Designing a minibinder against the ribosome maturation factor RimM

The target is ribosome maturation factor RimM from Bacilli, with this sequence: MTKENYFKVGTIVNTHGIRGEVKIMAITDFAADRFKKGAALQIETKQGFVPVTVQSSRLHKNMWLVLFEGVTNINEIEKYKTNDIYVYGEAREALGDDEYYYDEIIDSRVVSLSGEAIGVVSEIMTTGANDVWVVKRPGQSDALIPMIDDVVKSVDVANKLITIDVLEGLLD

The starting binder has this sequence: QLSDLEVYYLEKGDFRVKKPKSDKENMEEIIDGMKLILKAMKNKDLRKRLKKVIKSLEKRKKKQ

Backbone model:
Amino acid sequence: MTKENYFKVGTIVNTHGIRGEVKIMAITDFAADRFKKGAALQIETKQGFVPVTVQSSRLHKNMWLVLFEGVTNINEIEKYKTNDIYVYGEAREALGDDEYYYDEIIDSRVVSLSGEAIGVVSEIMTTGANDVWVVKRPGQSDALIPMIDDVVKSVDVANKLITIDVLEGLLD
Amino acid sequence: QLSDLEVYYLEKGDFRVKKPKSDKENMEEIIDGMKLILKAMKNKDLRKRLKKVIKSLEKRKKKQ
Repeated sequence: MTKENYFKVGTIVNTHGIRGEVKIMAITDFAADRFKKGAALQIETKQGFVPVTVQSSRLHKNMWLVLFEGVTNINEIEKYKTNDIYVYGEAREALGDDEYYYDEIIDSRVVSLSGEAIGVVSEIMTTGANDVWVVKRPGQSDALIPMIDDVVKSVDVANKLITIDVLEGLLD
Repeated sequence: QLSDLEVYYLEKGDFRVKKPKSDKENMEEIIDGMKLILKAMKNKDLRKRLKKVIKSLEKRKKKQ
């Protein structure tokens, strides 16, 4: 089983109380959805991923306190302290227009409006509000693609293909 | 004030990548965001390239 389609949503940093709640430091832009009642998650262990389902959760001082279905006391979950917790990619809901998961942009091929190959997205720099994509180009310096309507014309998630308008100064 | 925002690389994980709404109404904020990224950027060649991108965006703002 590969980790290609599993995406980290947090780390179990401690247990909480005696009923078996875990304290999770969230590492996701979708924490409320990922930790909602009924959400299907995967705890990474040395023996592989262990499926769990959220029974209840609450946000407390920037940490998520989560109880999993079937857990009634701390002894049942204590072994997962320090383990990372994931969501399976195909279990995630489709996003609206102009929103994408990180993995839908990273490793996508970038082409111009005329279909000329430019490179592959390798990194995303962000302020939280504005993004620049770093595009690796074989034998050339990296390109920087601002994620705005004037530049990014389409994102084809299924084919991992991004089409851009090469504005003056963008690639040179 | 510009230094109050964090600039960072997204890591592999469950993260959202979202275009701002209309470029037309948000071009000044977009340019300011690019300048924040520029300020945090240490790679000399990437800094040069981002400066050219910002200049291109500033030209487009003037034509609007």

All structures here are computed, and every effect on binding comes from a calculation rather than a measurement.

The first mutant changes binder Leu5 to Gly and Val17 to Leu. Leu5, in a loop, has no lasting contact with the target. Val17, on a strand, makes a backbone hydrogen bond with target Tyr100 and rests against Ile105 and Met147. In this mutant, predicted recognition of the target is better, and both substitutions are carried forward. Gly5 makes no steady contact either, while Leu17 keeps the valine's partners and adds target Tyr102 and Ile124. The longer side chain probably fills this hydrophobic pocket more completely.

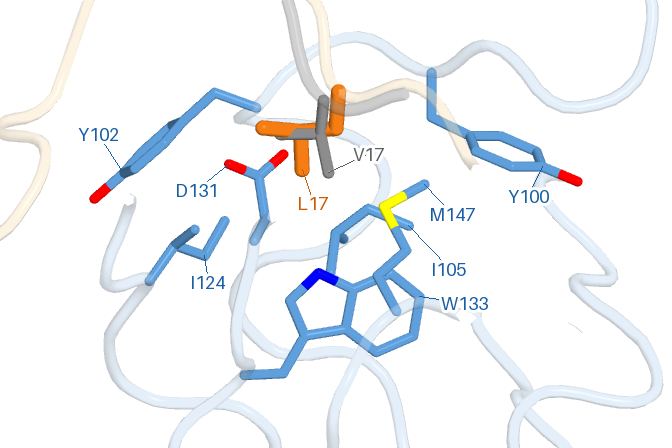
Val17 to Leu, with the old side chain gray, the new one orange, and target residues including Tyr102, Ile105, Ile124 and Met147 blue. These views use one predicted model apiece and draw its polar contacts as dashes; the text follows the consensus of the predictions, so the two can differ.

Next come Lys12 to Met and Leu17 to Tyr. Leu17 occupies the pocket just described, and loop residue Lys12 hydrogen-bonds to the backbone of target Lys3 and Glu4 while touching Phe7 and Tyr102. When it comes to this pair, modelled binding gets far worse. Met12 touches target Phe7 and Asp103 without those hydrogen bonds, and Tyr17 loses Ile105 and Ile124. The ring may fit the pocket poorly, though either substitution could be responsible.

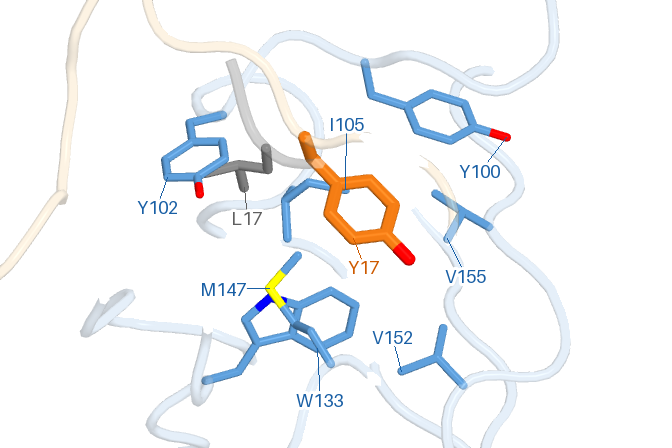
Leu17 to Tyr, shown with target Tyr100, Tyr102, Ile105 and Met147.

Another mutant changes two loop residues, Glu6 to Asn and Asp14 to Phe. Glu6 only grazes the target, whereas Asp14 forms salt bridges with target Arg34 and Arg92 and hydrogen bonds with Thr28. Compared with the best design so far, the mutant is predicted to reduce affinity. Asn6 remains peripheral. Phe14 lies against target Phe7, Val9 and both arginines, but these contacts apparently cannot replace the lost salt bridges and Thr28 bonds.

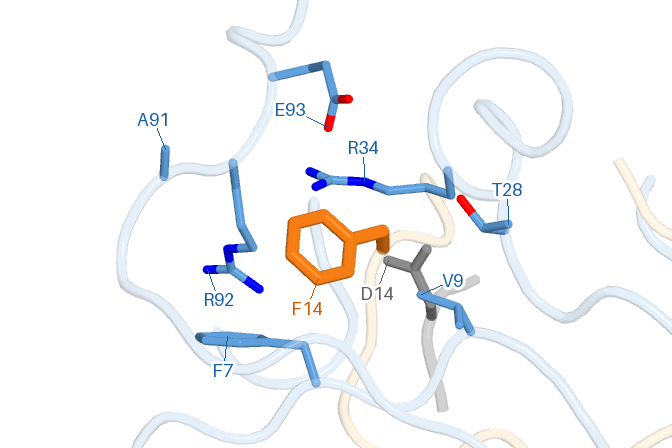
Asp14 to Phe, shown with target Phe7, Val9, Thr28, Arg34 and Arg92.

In the binder's helices, Glu29 to Gln is paired with Val53 to Ile. Glu29 brushes target Ala129 and Asn130, and Val53 sits against Gly169 and Leu170. In this mutant, computed recognition is essentially intact, and the best design so far stays as it is. Gln29 remains marginal, and Ile53 contacts target Leu144 and Leu170, a patch that seems to accept either branched side chain.

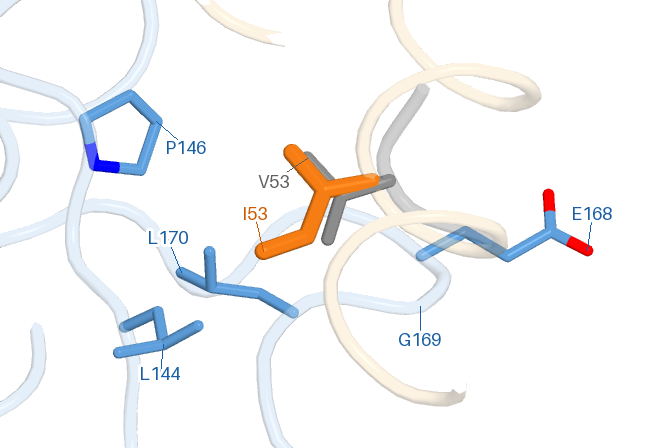
Val53 to Ile, shown with target Leu144, Pro146, Gly169 and Leu170.

Now take Asp14 to Asn with Asp45 to His. Asp14 pairs with the two target arginines, and Asp45, in the second helix, hydrogen-bonds to target Ser141. With these substitutions, predicted binding gets much worse. Asn14 finds target Lys8 and Tyr101 but has no salt bridges, and His45 has no stable partner. Asparagine is close to aspartate in size but neutral, which suggests that charge matters at position 14, although the lost Ser141 bond may contribute.

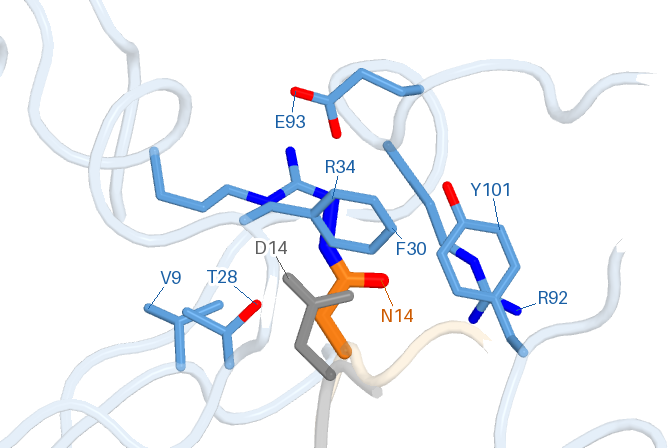
Asp14 to Asn, shown with target Thr28, Arg34, Arg92 and Tyr101.

Leu36 to Ile and Arg49 to His alter one residue in each helix. Leu36 touches target Thr127. Arg49 hydrogen-bonds to target Ser141 and the backbone of Asp142 and Leu170, but lies near the positive Arg137. Relative to the best design so far, the pair is expected to preserve affinity, and it is not adopted. Ile36 keeps target Thr127, and His49 meets Leu144 and Asp172. Relief of charge repulsion may offset the lost hydrogen bonds.

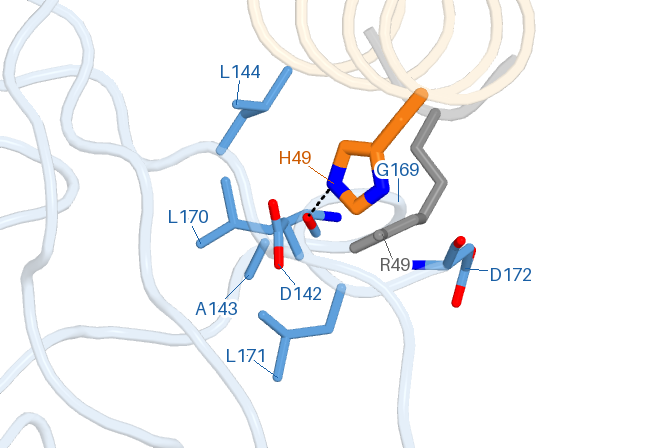
Arg49 to His, shown with target Asp142, Leu144, Leu170 and Asp172.

The next mutant has Tyr8 to Arg and Arg60 to Lys. Loop residue Tyr8 lies against target Thr126 and bonds to it backbone to backbone, while Arg60, in the second helix, forms a salt bridge with target Asp150. Here modelled recognition is about the same, and neither substitution is kept. Both new residues reproduce the old contacts, presumably because a backbone bond needs no particular side chain and lysine retains the positive charge.

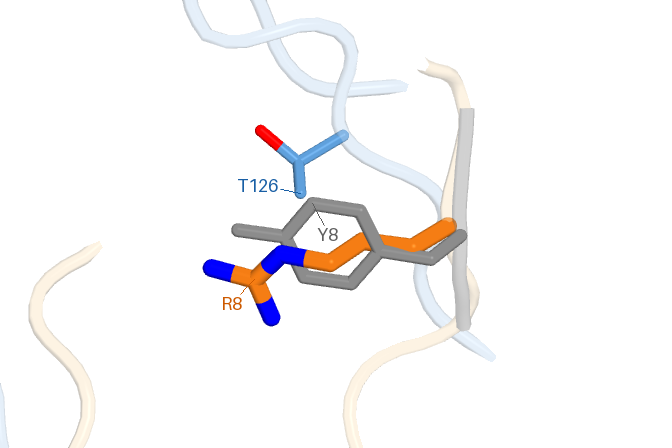
Tyr8 to Arg, shown with target Thr126.

Consider Tyr9 to Trp with Arg60 to Asn. Tyr9, in a loop, covers target Glu123 and Met125, and Arg60 has its salt bridge to target Asp150. For this pair, computed binding gets better, and the mutant becomes the best design so far. Trp9 additionally reaches target Ile124 and Val134, so its larger ring plausibly buries more nonpolar surface. Asn60 hydrogen-bonds to target Asp150 and touches Leu167, and may share the credit.

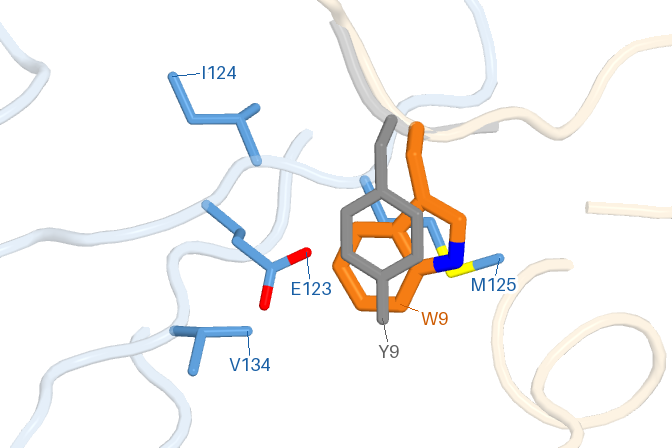
Tyr9 to Trp, shown with target Glu123, Ile124, Met125 and Val134.

In the same loop come Val7 to Ala and Tyr8 to Ala. Val7 leans on target Met125, and Tyr8 on Thr126. Compared with the best design so far, these substitutions are predicted to enhance affinity, and both are kept. Ala7 only skims the target, while Ala8 retains just the backbone bond to Thr126, so the larger side chains seem dispensable. Binder Leu36 gains contact with target Thr127, but the contacts do not clearly explain the improvement.

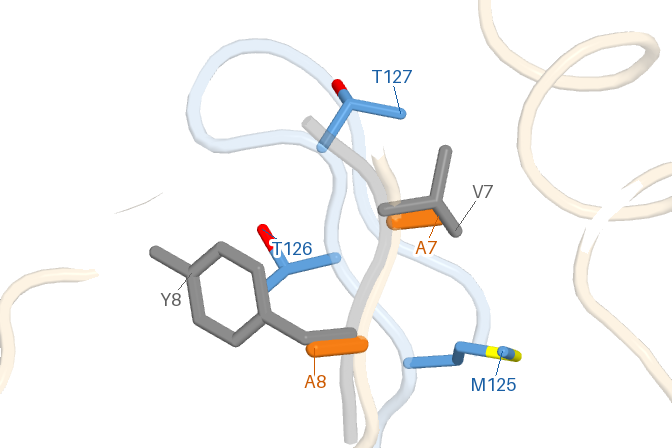
Val7 to Ala and Tyr8 to Ala, shown with target Met125, Thr126 and Thr127.

Further along the loop, a mutant changes Gly13 to Met and Phe15 to Ile. Gly13 hardly meets the target. Phe15 rests on target Ile27 and Asp29 and makes a backbone hydrogen bond with Tyr102. In this mutant, predicted recognition is far poorer. Met13 reaches target Ile27, but Ile15 makes only glancing contacts and loses the backbone bond. The loop may need the flat aromatic ring, the conformational freedom of glycine, or both.

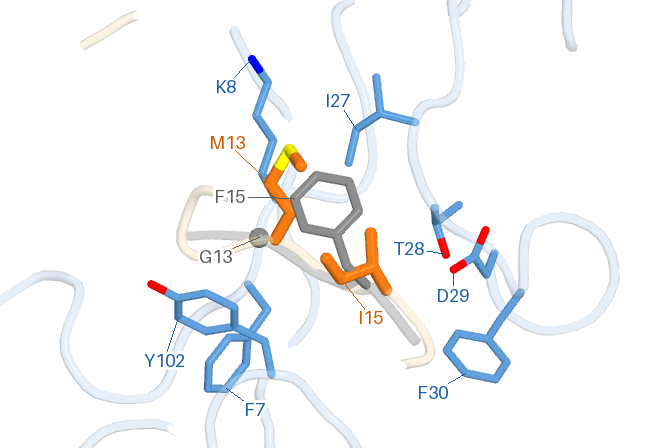
Gly13 to Met and Phe15 to Ile, shown with target Phe7, Ile27, Asp29 and Tyr102.

Ala8 to Gln is then combined with Asp14 to Phe. Ala8 bonds to the backbone of target Thr126, and Asp14 engages Thr28, Asp29, Arg34 and Arg92. With this combination, modelled binding gets much worse. Gln8 keeps its backbone bond. Phe14 again gives up the salt bridges and Thr28 bonds, and this time also the backbone bond to target Asp29, making it the likelier cause.

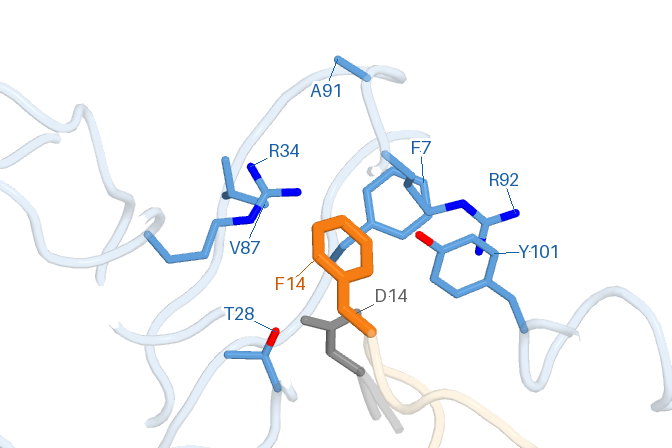
Asp14 to Phe, shown with target Phe7, Thr28, Arg34, Val87 and Arg92.

The next substitutions are Phe15 to Tyr and Leu17 to Val. Phe15 contacts target Ile27 and Asp29, and Leu17 extends across its pocket to target Ile124. Against the best design so far, the pair is expected to lower affinity. Both backbone bonds survive, but Tyr15 loses target Ile27 and Val17 falls short of Ile124. This agrees with the earlier preference for leucine, although the added hydroxyl at position 15 may also carry a cost.

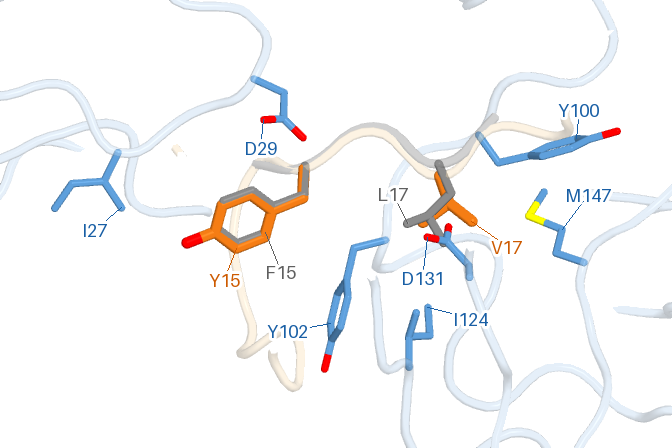
Phe15 to Tyr and Leu17 to Val, shown with target Ile27, Asp29, Tyr102, Ile124 and Met147.

Asp14 to Glu comes with Pro20 to Gln. Asp14 bridges target Arg34 and Arg92, while loop residue Pro20 touches target Ile148 and bonds to the backbone of Asp149. In this mutant, computed recognition is poorer. Glu14 keeps only the salt bridge to target Arg34, and Gln20 trades the Ile148 contact for hydrogen bonds to the backbone of Ala129 and Met147. Charge alone may be insufficient at position 14, since the extra methylene probably misplaces the carboxylate.

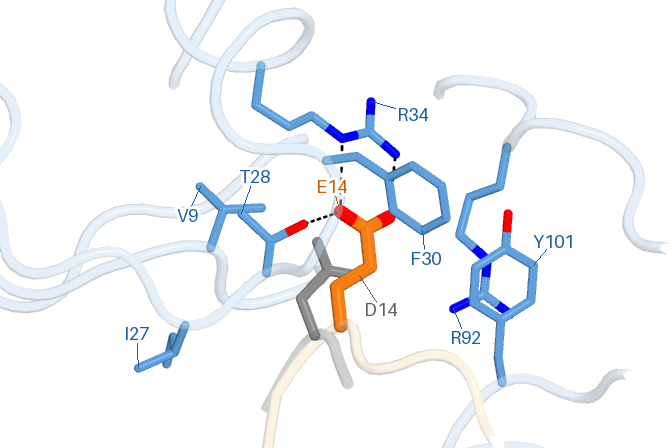
Asp14 to Glu, shown with target Thr28, Phe30, Arg34 and Arg92.

Now take Trp9 to Tyr and Ile30 to Gly. Trp9 spans target Glu123, Ile124, Met125 and Val134, and Ile30, in the first helix, meets target Ile148. When it comes to these substitutions, predicted binding gets worse. Tyr9 loses target Ile124 and Val134, and Gly30 scarcely reaches Ile148. Both changes remove nonpolar contact, and glycine may also loosen the helix.

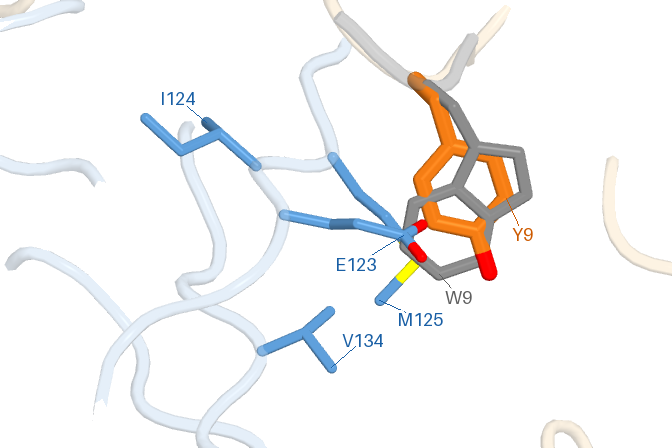
Trp9 to Tyr, shown with target Glu123, Ile124, Met125 and Val134.

Another mutant carries Phe15 to Glu and Lys18 to Glu. Phe15 lies on target Ile27 and Asp29, and strand residue Lys18 lies beside target Glu99. Compared with the best design so far, this mutant is predicted to reduce affinity sharply. Glu15 keeps only its backbone bond to target Tyr102, and Glu18 puts a negative charge next to Glu99. Lost packing and repulsion from an acidic surface are both plausible causes.

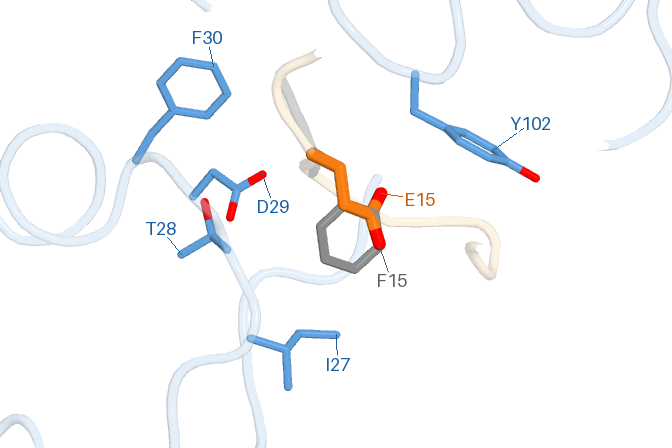
Phe15 to Glu, shown with target Ile27, Asp29 and Tyr102.

Glu6 to Arg is paired with Met41 to Gln. Glu6 lightly brushes target Thr126 and Thr127, while Met41, in the loop between the helices, nestles against target Met125 and Leu144. In this mutant, modelled recognition is poorer. Neither new residue holds a steady contact. Since Glu6 has little contact to lose, the likelier reason is that polar glutamine does not suit the methionine's hydrophobic patch.

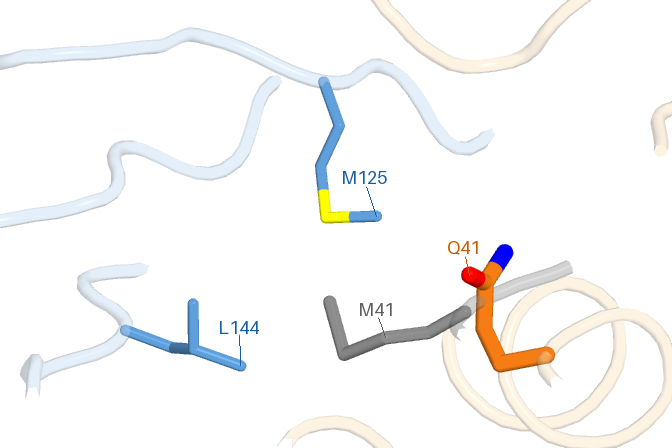
Met41 to Gln, shown with target Met125 and Leu144.

Consider Pro20 to Ala with Gln64 to Asn. Pro20 contacts target Ile148 and Asp149, and Gln64, at the binder's C-terminus, hydrogen-bonds to target Asp150. With this pair, computed binding stays about where it is, and neither substitution is kept. Ala20 loses target Ile148 but adds a backbone bond to Met147, while Asn64 only grazes Asp150. These small changes may roughly cancel.

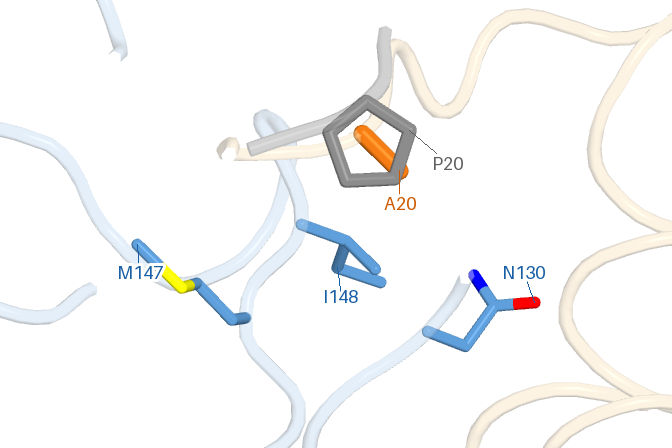
Pro20 to Ala, shown with target Asn130, Met147 and Ile148.

The best design overall carries Leu5 to Gly, Val7 to Ala, Tyr8 to Ala, Tyr9 to Trp, Val17 to Leu and Arg60 to Asn. It is predicted to bind far better than the starting binder, and its interface is modelled with confidence.

Its sequence is: QLSDGEAAWLEKGDFRLKKPKSDKENMEEIIDGMKLILKAMKNKDLRKRLKKVIKSLEKNKKKQ

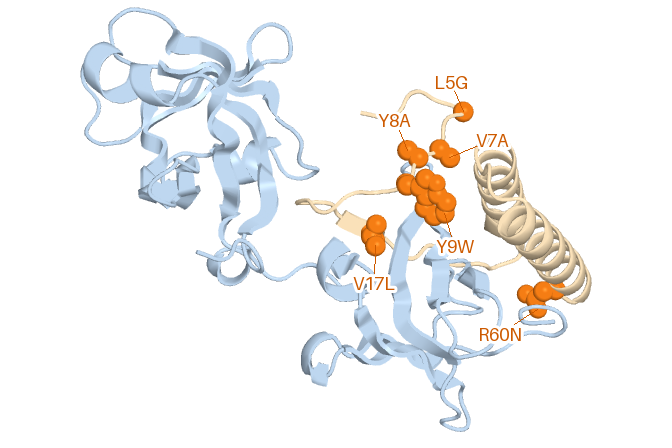
The whole final complex, with the target pale blue, the binder pale orange, and side chains that differ from the start as orange spheres.

What does this target want from a binder? Every mutant carries two substitutions, so preferences at single positions remain inferences. The predictions favor an extended segment whose backbone, at binder positions 8, 10, 14, 15, 17 and 19, hydrogen-bonds to the target's backbone. Along it, they favor a large aromatic at 9, with tryptophan reaching target Ile124 and Val134, and a short acid at 14, with aspartate bridging target Arg34 and Arg92. They also favor phenylalanine at 15 against target Ile27, and leucine at 17 in the pocket of target Tyr102, Ile105, Ile124 and Met147. Alanine suffices at 7 and 8.

In the helical part, the predictions favor keeping nonpolar side chains such as binder Ile30 against target Ile148, and binder Met41 against target Met125 and Leu144. Binder positions 36, 49 and 53 appear more tolerant, and position 60 accepts either a positive or a neutral polar partner for target Asp150.

The predictions argue against neutralizing or enlarging binder Asp14, replacing Phe15, putting valine or tyrosine at 17, removing the hydrogen bonds of Lys12, placing an acid at 18 beside target Glu99, and stripping hydrophobic contact from positions 30 and 41.